# Side-chain changes in a minibinder against a Diversispora ACB domain-containing protein

The starting design was an 89-residue helical minibinder, modelled against an ACB domain-containing protein from Diversispora.

Target: MAQDLFKQAGDNFTALVSSANVSNEDQLKAYGWYKQATVGDASSTRPTGLFSKETAKWDAWFERKGKSQDEAKQEYINWVNELRVKYA

Starting design: MSFKEEIAKLADEYADNKLKSEADVDEFVKKVFEIYKKHKKKGEVSKEEFLKVLDKIYDFLKDWLEVLRGENIVKKLKKELEELKKEVQ

Computed backbone of the complex, before any changes:
């Protein structure tokens, strides 16, 4: 049940970004919750490298460290619902 | 601008909102190869360095696109980057 809603939120987000230019900040927040939900805590080593978004991705994920995977799934679902209204 | 700087700028630009379709992936990979050929002609990048950069491009974009665009875009990117690696080797 919760996993079905999480998968549906992912499909809804993919559809949204196909039809709208979702801001980088909004995308990073979706990414952060998704990674916390599917993997758990980010590593404690902040990456440095060639691509500036690589660090931004980690920062968004690391910001959510300590949230349980079930909590992160719900936060992701809530965020996607908010974005569907914002970009309607 | 150096080879790595041009590649980084291109990849960040395309990650922002320019990798939404298979055609976008084709365009991206074509531009990556154009940058390589330009710098290779000037002696500013080796084949070996380029192959490592292609791996870094995939590592960066795979996770981002998988989360934000879906698995079909990721599969297309992997296919095209692997084809480019074969062409260069």
């Amino acid at each position: 049940m919760a996993q079905d809603l999480f998968k549906q939120a992912g499909d809804n987000f993919t559809a949204l970004v196909s039809s709208a230019n979702v801001s980088n900040e909004d995308q990073l927040k979706a990414y952060g919750w998704y990674k916390q939900a599917t993997v758990g805590d980010a590593s404690s080593t902040r990456p440095t490298g060639l691509f500036s978004k690589e660090t931004a991705k980690w920062d968004a994920w690391f910001e959510r460290k300590g949230k349980s995977q079930d909590e992160a799934k719900q936060e992701y679902i809530n965020w996607v619902n908010e974005l569907r209204v914002k970009y309607a | 601008m150096s080879f790595k700087e041009e590649i980084a700028k291109l990849a960040d630009e395309y990650a922002d909102n320019k990798l939404k379709s298979e055609a976008d992936v084709d365009e991206f990979v074509k531009k990556v190869f154009e940058i390589y050929k330009k710098h290779k002609k000037k002696g500013e990048v080796s084949k070996e360095e380029f192959l490592k950069v292609l791996d870094k491009i995939y590592d960066f974009l795979k996770d981002w696109l998988e989360v934000l665009r879906g698995e079909n875009i990721v599969k297309k990117l992997k296919k095209e980057l692997e084809e480019l690696k074969k062409e260069v080797q």

Binder helix 1 lay along the target's L50–K53 stretch, and the following loop hydrogen-bonded around target V17–V22. On binder helix 3, F60 packed against target F51, K53, E54 and K57, while W64, V67 and L68 covered a surface including target F13, Q27, Y31 and Y34. Binder D63 formed salt bridges with target K35 and K57.

All structures and outcomes were computed, and none was confirmed by experiment. Each design was compared with the baseline, the best design up to that point. Every change was made in the binder.

## D59G and L68M

Relative to the baseline, D59G and L68M made the predicted interaction weaker. M68 retained leucine's contacts with target F13 and Q27, and position 59 had no steady contact before or after. Binder D63 lost its packing on target K35. Glycine may have destabilized helix 3, but the contacts offered no clear explanation.

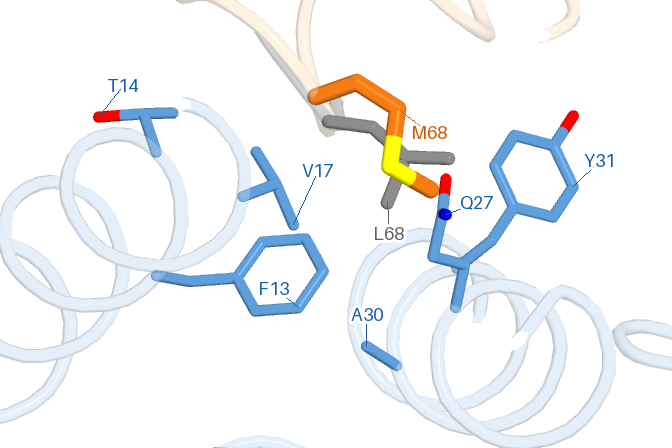
L68M beside target F13, Q27 and Y31, with the old side chain gray, the new one orange and target residues blue. Throughout, dashed lines are the polar contacts of just the one model drawn; the discussion ignores those that don't recur across predictions.

## A8F, D63Y and V67L

A8F, D63Y and V67L greatly weakened predicted binding, leaving no reliable pose. Binder A8 had rested on target L50, and V67 on target Y31 and Y34, so larger side chains may have crowded these sites. Tyrosine also removed the charge of binder D63.

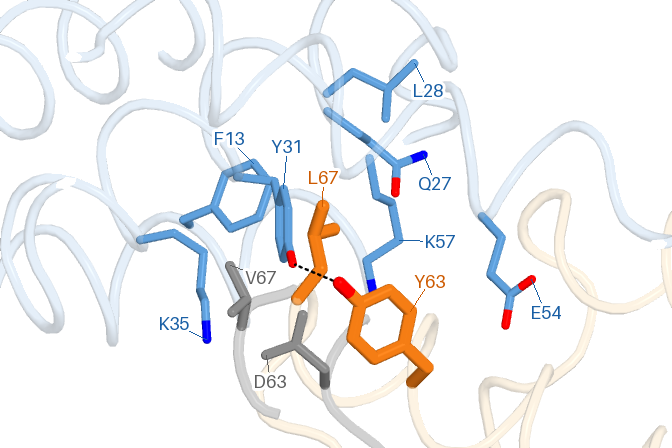
D63Y and V67L near target Y31, K35 and K57.

## F60W and D63Y

After F60W and D63Y, the model showed a large loss in affinity and could not place the binder confidently. Tryptophan added bulk beside target F51 and E54, and tyrosine lacked aspartate's attraction to target K35 and K57. Either could have been responsible.

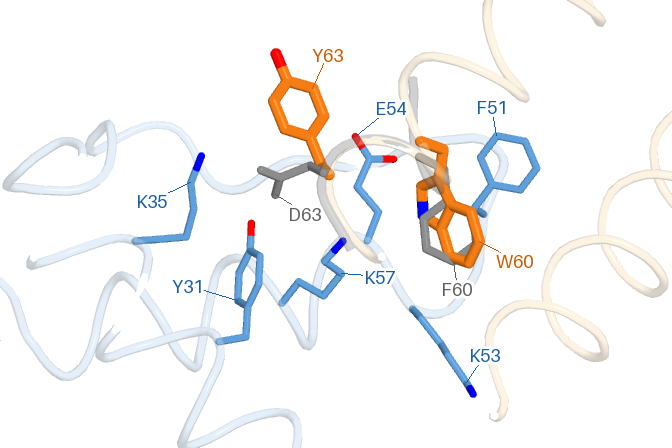
F60W and D63Y near target K35, F51, E54 and K57.

## D63W and V67D

With D63W and V67D, the binder was expected to bind far less tightly, and its placement was uncertain. The changes reversed the local chemistry, putting a bulky ring by the target's lysines and a charge where valine had met target Y31 and Y34.

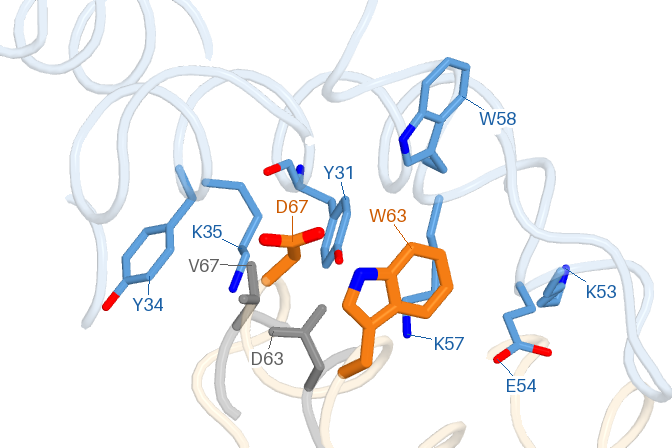
D63W and V67D laid onto the earlier design's pose, near target Y31, Y34, K35 and K57.

## D63V and L68V

Adding D63V and L68V made predicted binding much weaker, with no dependable pose. Valine could not reproduce binder D63's salt bridges or its hydrogen bond to target Y31. At position 68, it may have been too short to cover target F13 and Q27.

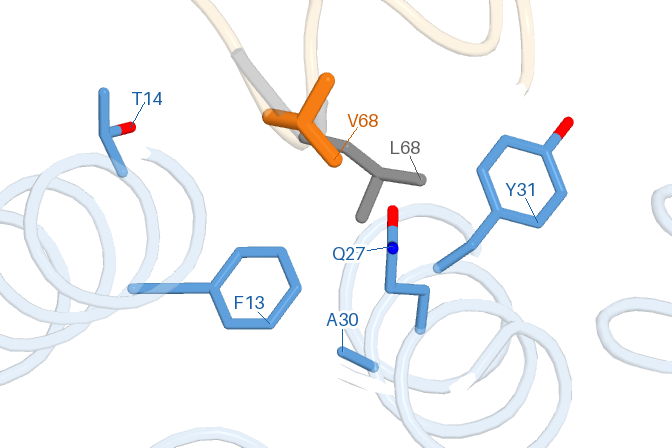
L68V near target F13, Q27 and Y31.

## N17Y and W64F

N17Y and W64F compromised predicted affinity. Binder Y17 still bonded to the backbone of target V22 and gained contact with target N24, but binder K20 lost its backbone bonds to target V17 and A20. The smaller F64 kept target Y31 and K57 while releasing Q27 and L28, suggesting that tryptophan's breadth was useful.

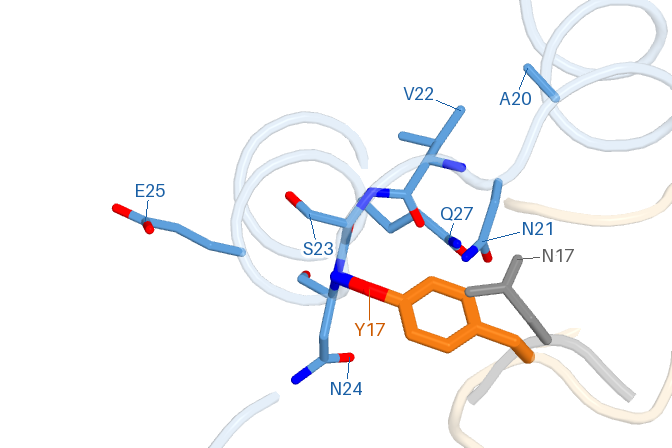
N17Y beside target N21, V22 and N24.

## F60I and R69T

Relative to the baseline, F60I and R69T made the modelled interaction stronger. Binder I60 kept packing on target F51 and E54, and its backbone still bonded to target K57. T69 gave up arginine's hydrogen bond to target Q27 and only grazed target T14. Binder E5 and D12 gained packing along target L50–S52, so the smaller isoleucine may have let helix 1 settle closer. Both changes entered the baseline.

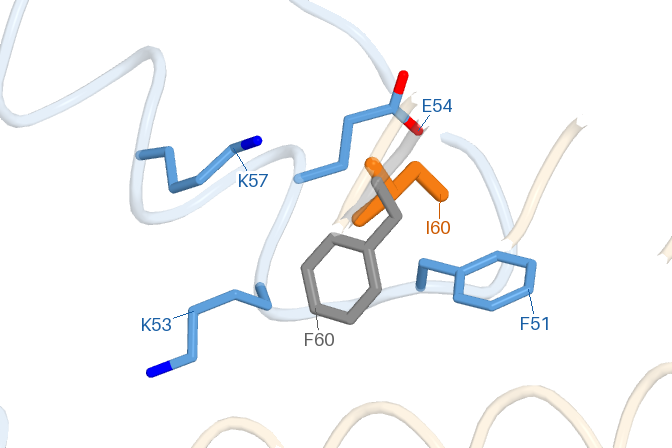
F60I among target F51, K53, E54 and K57.

## A11Y, K56E and L68I

A11Y, K56E and L68I strengthened predicted binding. Where alanine had touched only target F51, Y11 also packed on target K53 and hydrogen-bonded to target E54, a good use of a ring with a polar tip. Binder E56 stayed on target F51 but lost lysine's salt bridge to E54. I68 added target V17 to its contacts with F13 and Q27. The individual contributions were not separable, and all three changes were carried forward.

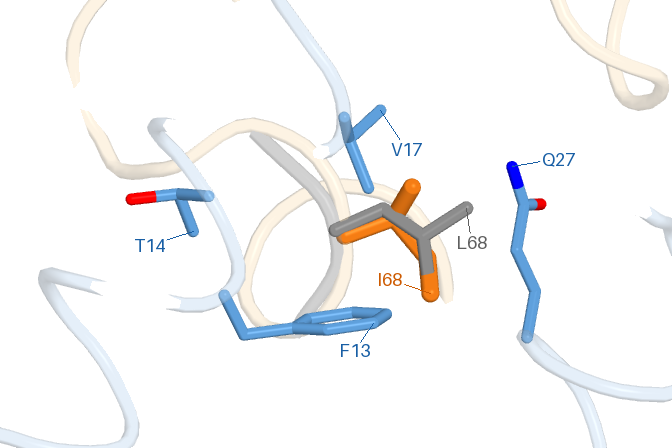
L68I beside target F13, V17 and Q27.

## I7Q, A8G and I68F

After I7Q, A8G and I68F, predicted affinity fell far below the baseline, and no trustworthy pose remained. Binder I7 and A8 had supplied nonpolar cover for target F51, which glutamine and glycine probably could not match. Phenylalanine may also have overfilled the space by target F13.

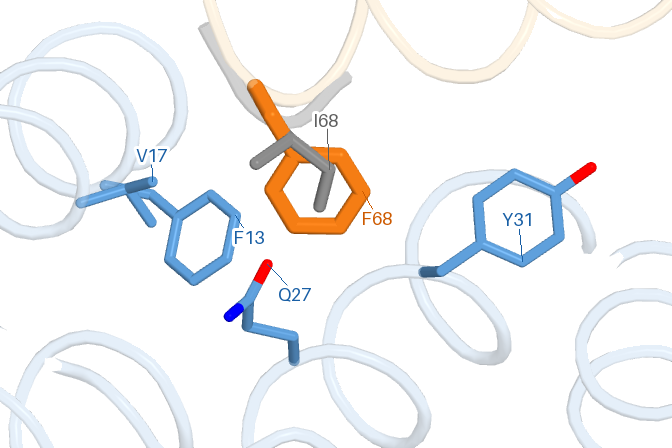
I68F near target F13, V17 and Q27.

## Y11K, I60L and I68Y

With Y11K, I60L and I68Y, the binder was expected to bind much less tightly, and its position was unresolved. Lysine replaced a ring packed on target F51 and K53, bringing like charge near the latter. Tyrosine added bulk by target F13, and any effect of the milder I60L was obscured.

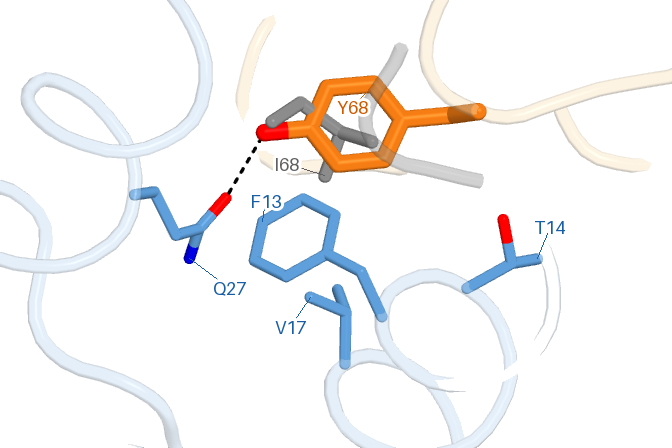
I68Y near target F13, T14, V17 and Q27.

## E5I, Y11Q and D12K

Adding E5I, Y11Q and D12K made little difference to predicted binding. Binder I5 only brushed target L50. Q11 lost tyrosine's bond to target E54 but kept F51 and bonded to the backbone of target S52, while K12 exchanged aspartate's hydrogen bonds for packing on S52. These trades may have balanced, and the baseline was retained.

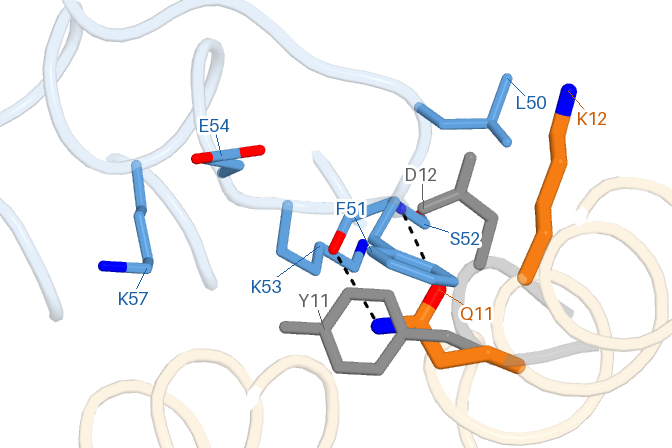
Y11Q and D12K beside target F51, S52, K53 and E54.

## N17Y, K20I and I68L

N17Y, K20I and I68L severely compromised predicted affinity. Binder Y17 packed on target Q27 but lost asparagine's hydrogen bonds, and I20 could not replace lysine's bonds to target V17, A20 and N21. L68 kept target F13 but left V17 and Q27. Losing the loop's polar network was a plausible cause.

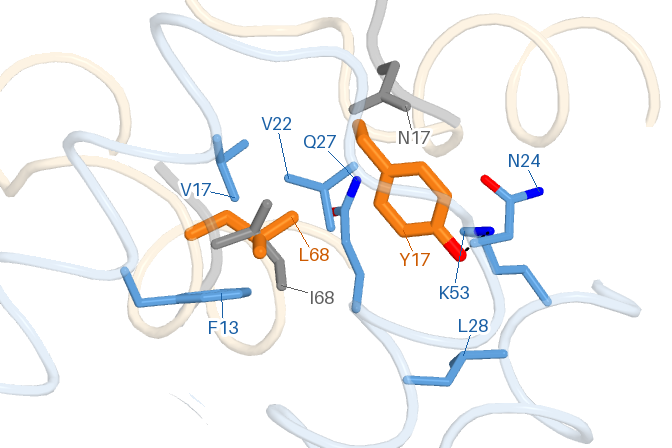
N17Y and I68L near target F13, V17, V22 and Q27.

## V67P, I68F and T69I

Relative to the baseline, V67P, I68F and T69I made the predicted interaction far weaker, without a credible pose. Proline probably distorted helix 3 where it met target Y31 and Y34, and phenylalanine added bulk by target F13. Binder T69 had had little contact to lose.

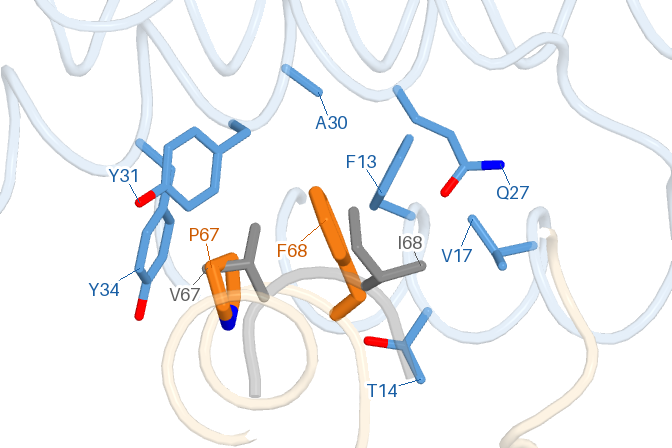
V67P and I68F near target F13, Y31 and Y34.

## I7K and I68Y

I7K and I68Y sharply weakened modelled binding and left the pose in doubt. Lysine put a charge where isoleucine had packed on target F51. Tyrosine, like phenylalanine, may have been too large for the site formed by target F13, V17 and Q27.

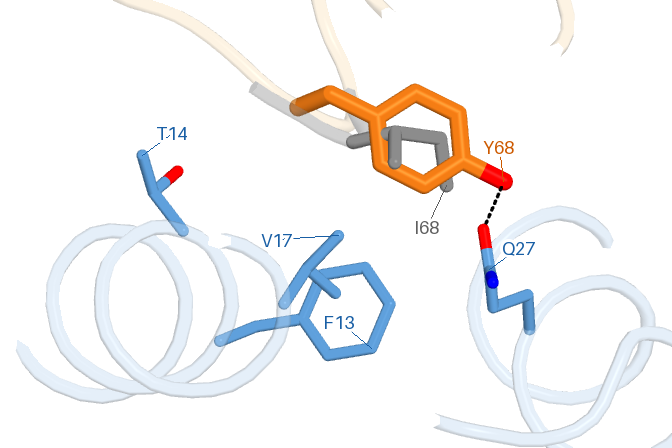
I68Y beside target F13, V17 and Q27.

## N17L, I60R and I68M

After N17L, I60R and I68M, the binder showed a predicted loss in affinity. Binder L17 could not maintain asparagine's hydrogen bonds to target V22 and Q27, and M68 lost target V17. R60 preserved isoleucine's contacts, although binder E56 left target F51. Binder D16 gained a salt bridge to target K53, which evidently did not compensate.

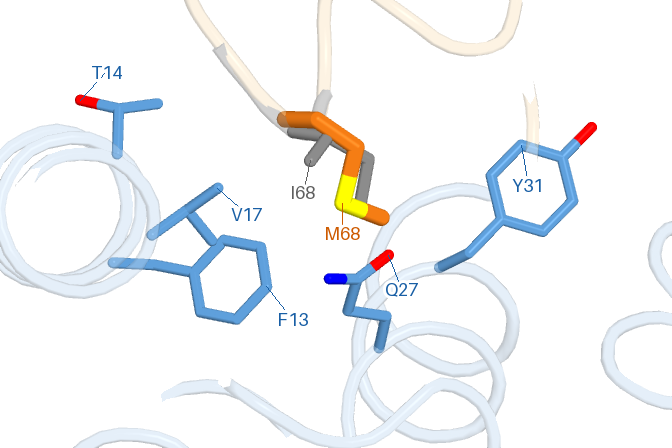
I68M near target F13, V17 and Q27.

## Y11I, W64Q and V67I

With Y11I, W64Q and V67I, binding was expected to be far less tight, and no convincing pose emerged. Glutamine probably could not replace tryptophan's broad packing across target Q27, L28, Y31, K53 and K57. Binder I11 lacked the hydroxyl that had bonded to target E54, and I67 added bulk by target Y31 and Y34.

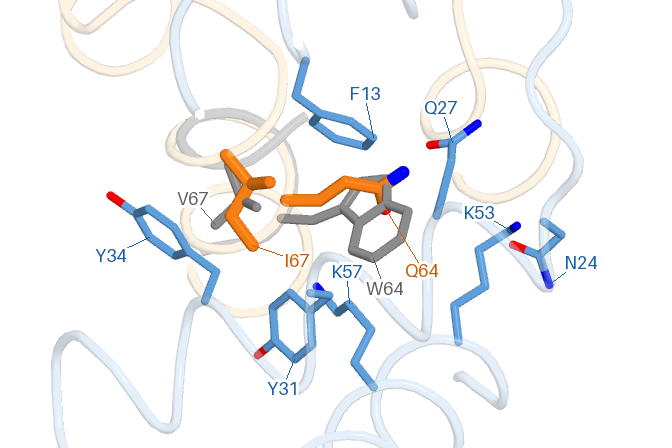
W64Q and V67I near target Q27, Y31, Y34 and K57.

## N17M, I60Y and W64N

Adding N17M, I60Y and W64N made predicted binding much weaker and the placement unreliable. Methionine removed a hydrogen-bonding amide from the binder loop, and tyrosine returned a ring to the site by target F51. The small, polar N64 probably left target L28 and Y31 poorly covered.

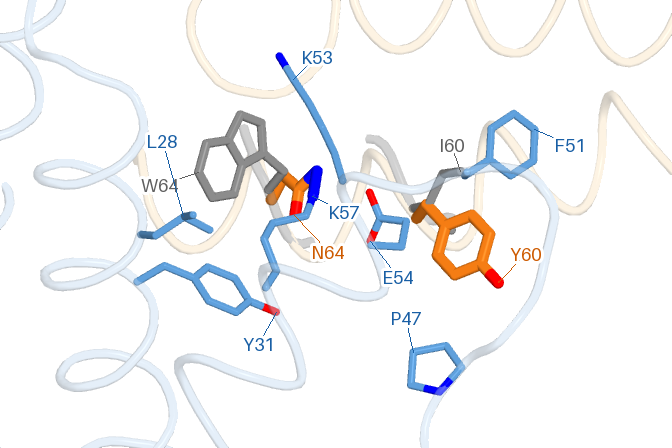
I60Y and W64N near target L28, Y31, F51 and K57.

## D16Q and E56V

D16Q and E56V reduced predicted affinity. Binder Q16 still packed on target N24, and V56 on target F51, but binder K4 lost target L50 and F51. Both changes removed negative charge from a binder facing several target lysines, although the local contacts did not explain the result.

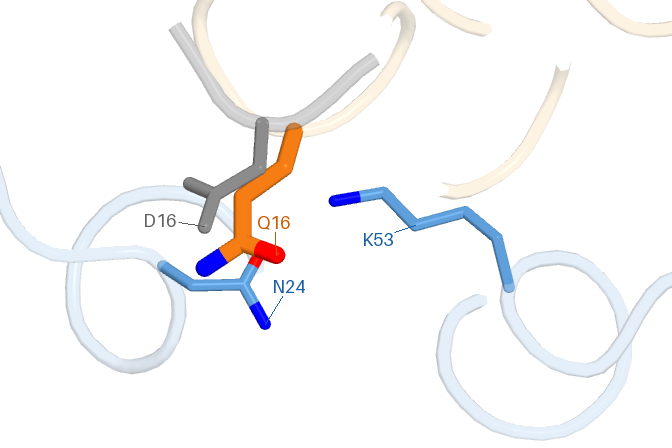
D16Q beside target N24 and K53.

## D16I, N17E and I68N

Relative to the baseline, D16I, N17E and I68N made the computed interaction far weaker. Binder I16 gained packing on target L28 and K53, but E17 traded bonds to target V22 and Q27 for one to N24. N68 kept only target F13. The rearranged loop and the polar side chain in a largely nonpolar site probably outweighed the added packing.

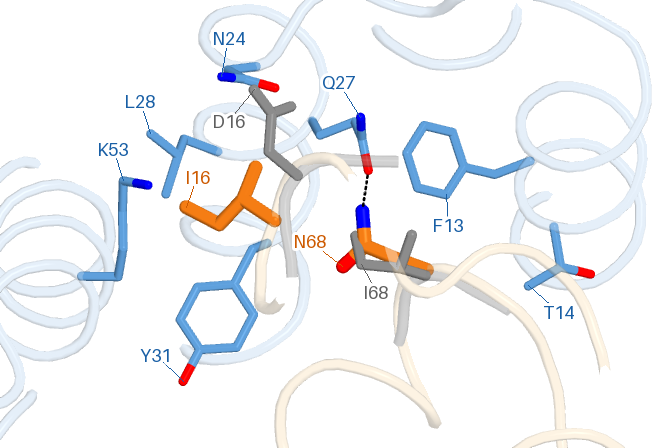
D16I and I68N near target F13, N24, L28 and K53.

## Final design and target preferences

The best design carried A11Y, K56E, F60I, L68I and R69T. It was predicted to bind far better than the starting design, with a confidently modelled interface.

Final design: MSFKEEIAKLYDEYADNKLKSEADVDEFVKKVFEIYKKHKKKGEVSKEEFLKVLDEIYDILKDWLEVITGENIVKKLKKELEELKKEVQ

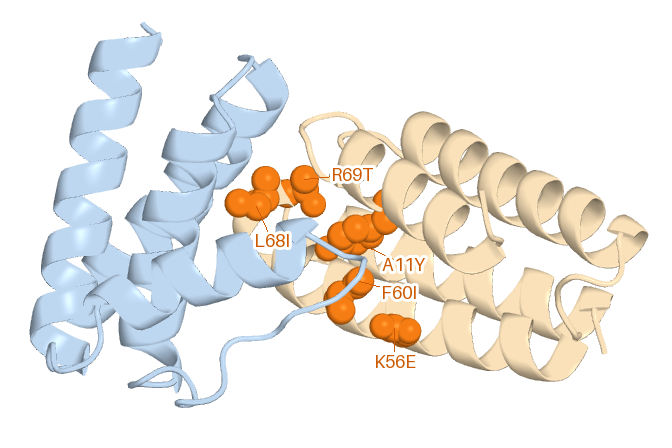
The whole final complex, with the target pale blue, the binder pale orange and side chains that differ from the start as orange spheres.

Because changes always came in groups, preferences at single positions remained inferences. The predictions favored nonpolar cover for target L50 and F51, supplied by binder I7, A8 and I60. Binder position 11 suited tyrosine, which reached target K53 and E54, although glutamine was tolerated in one combination.

On helix 3, the predictions favored a broad tryptophan at 64, a compact valine at 67 against target Y31 and Y34, and isoleucine at 68 against target F13, V17 and Q27. They also favored aspartate at 63, facing target K35 and K57, and the hydrogen-bonding N17 and K20 in the binder loop. Combinations that neutralized position 63, shrank 64, put an aromatic or polar residue at 68, made 7 polar, or introduced glycine or proline into these helices all fared worse in the predictions and appeared best avoided.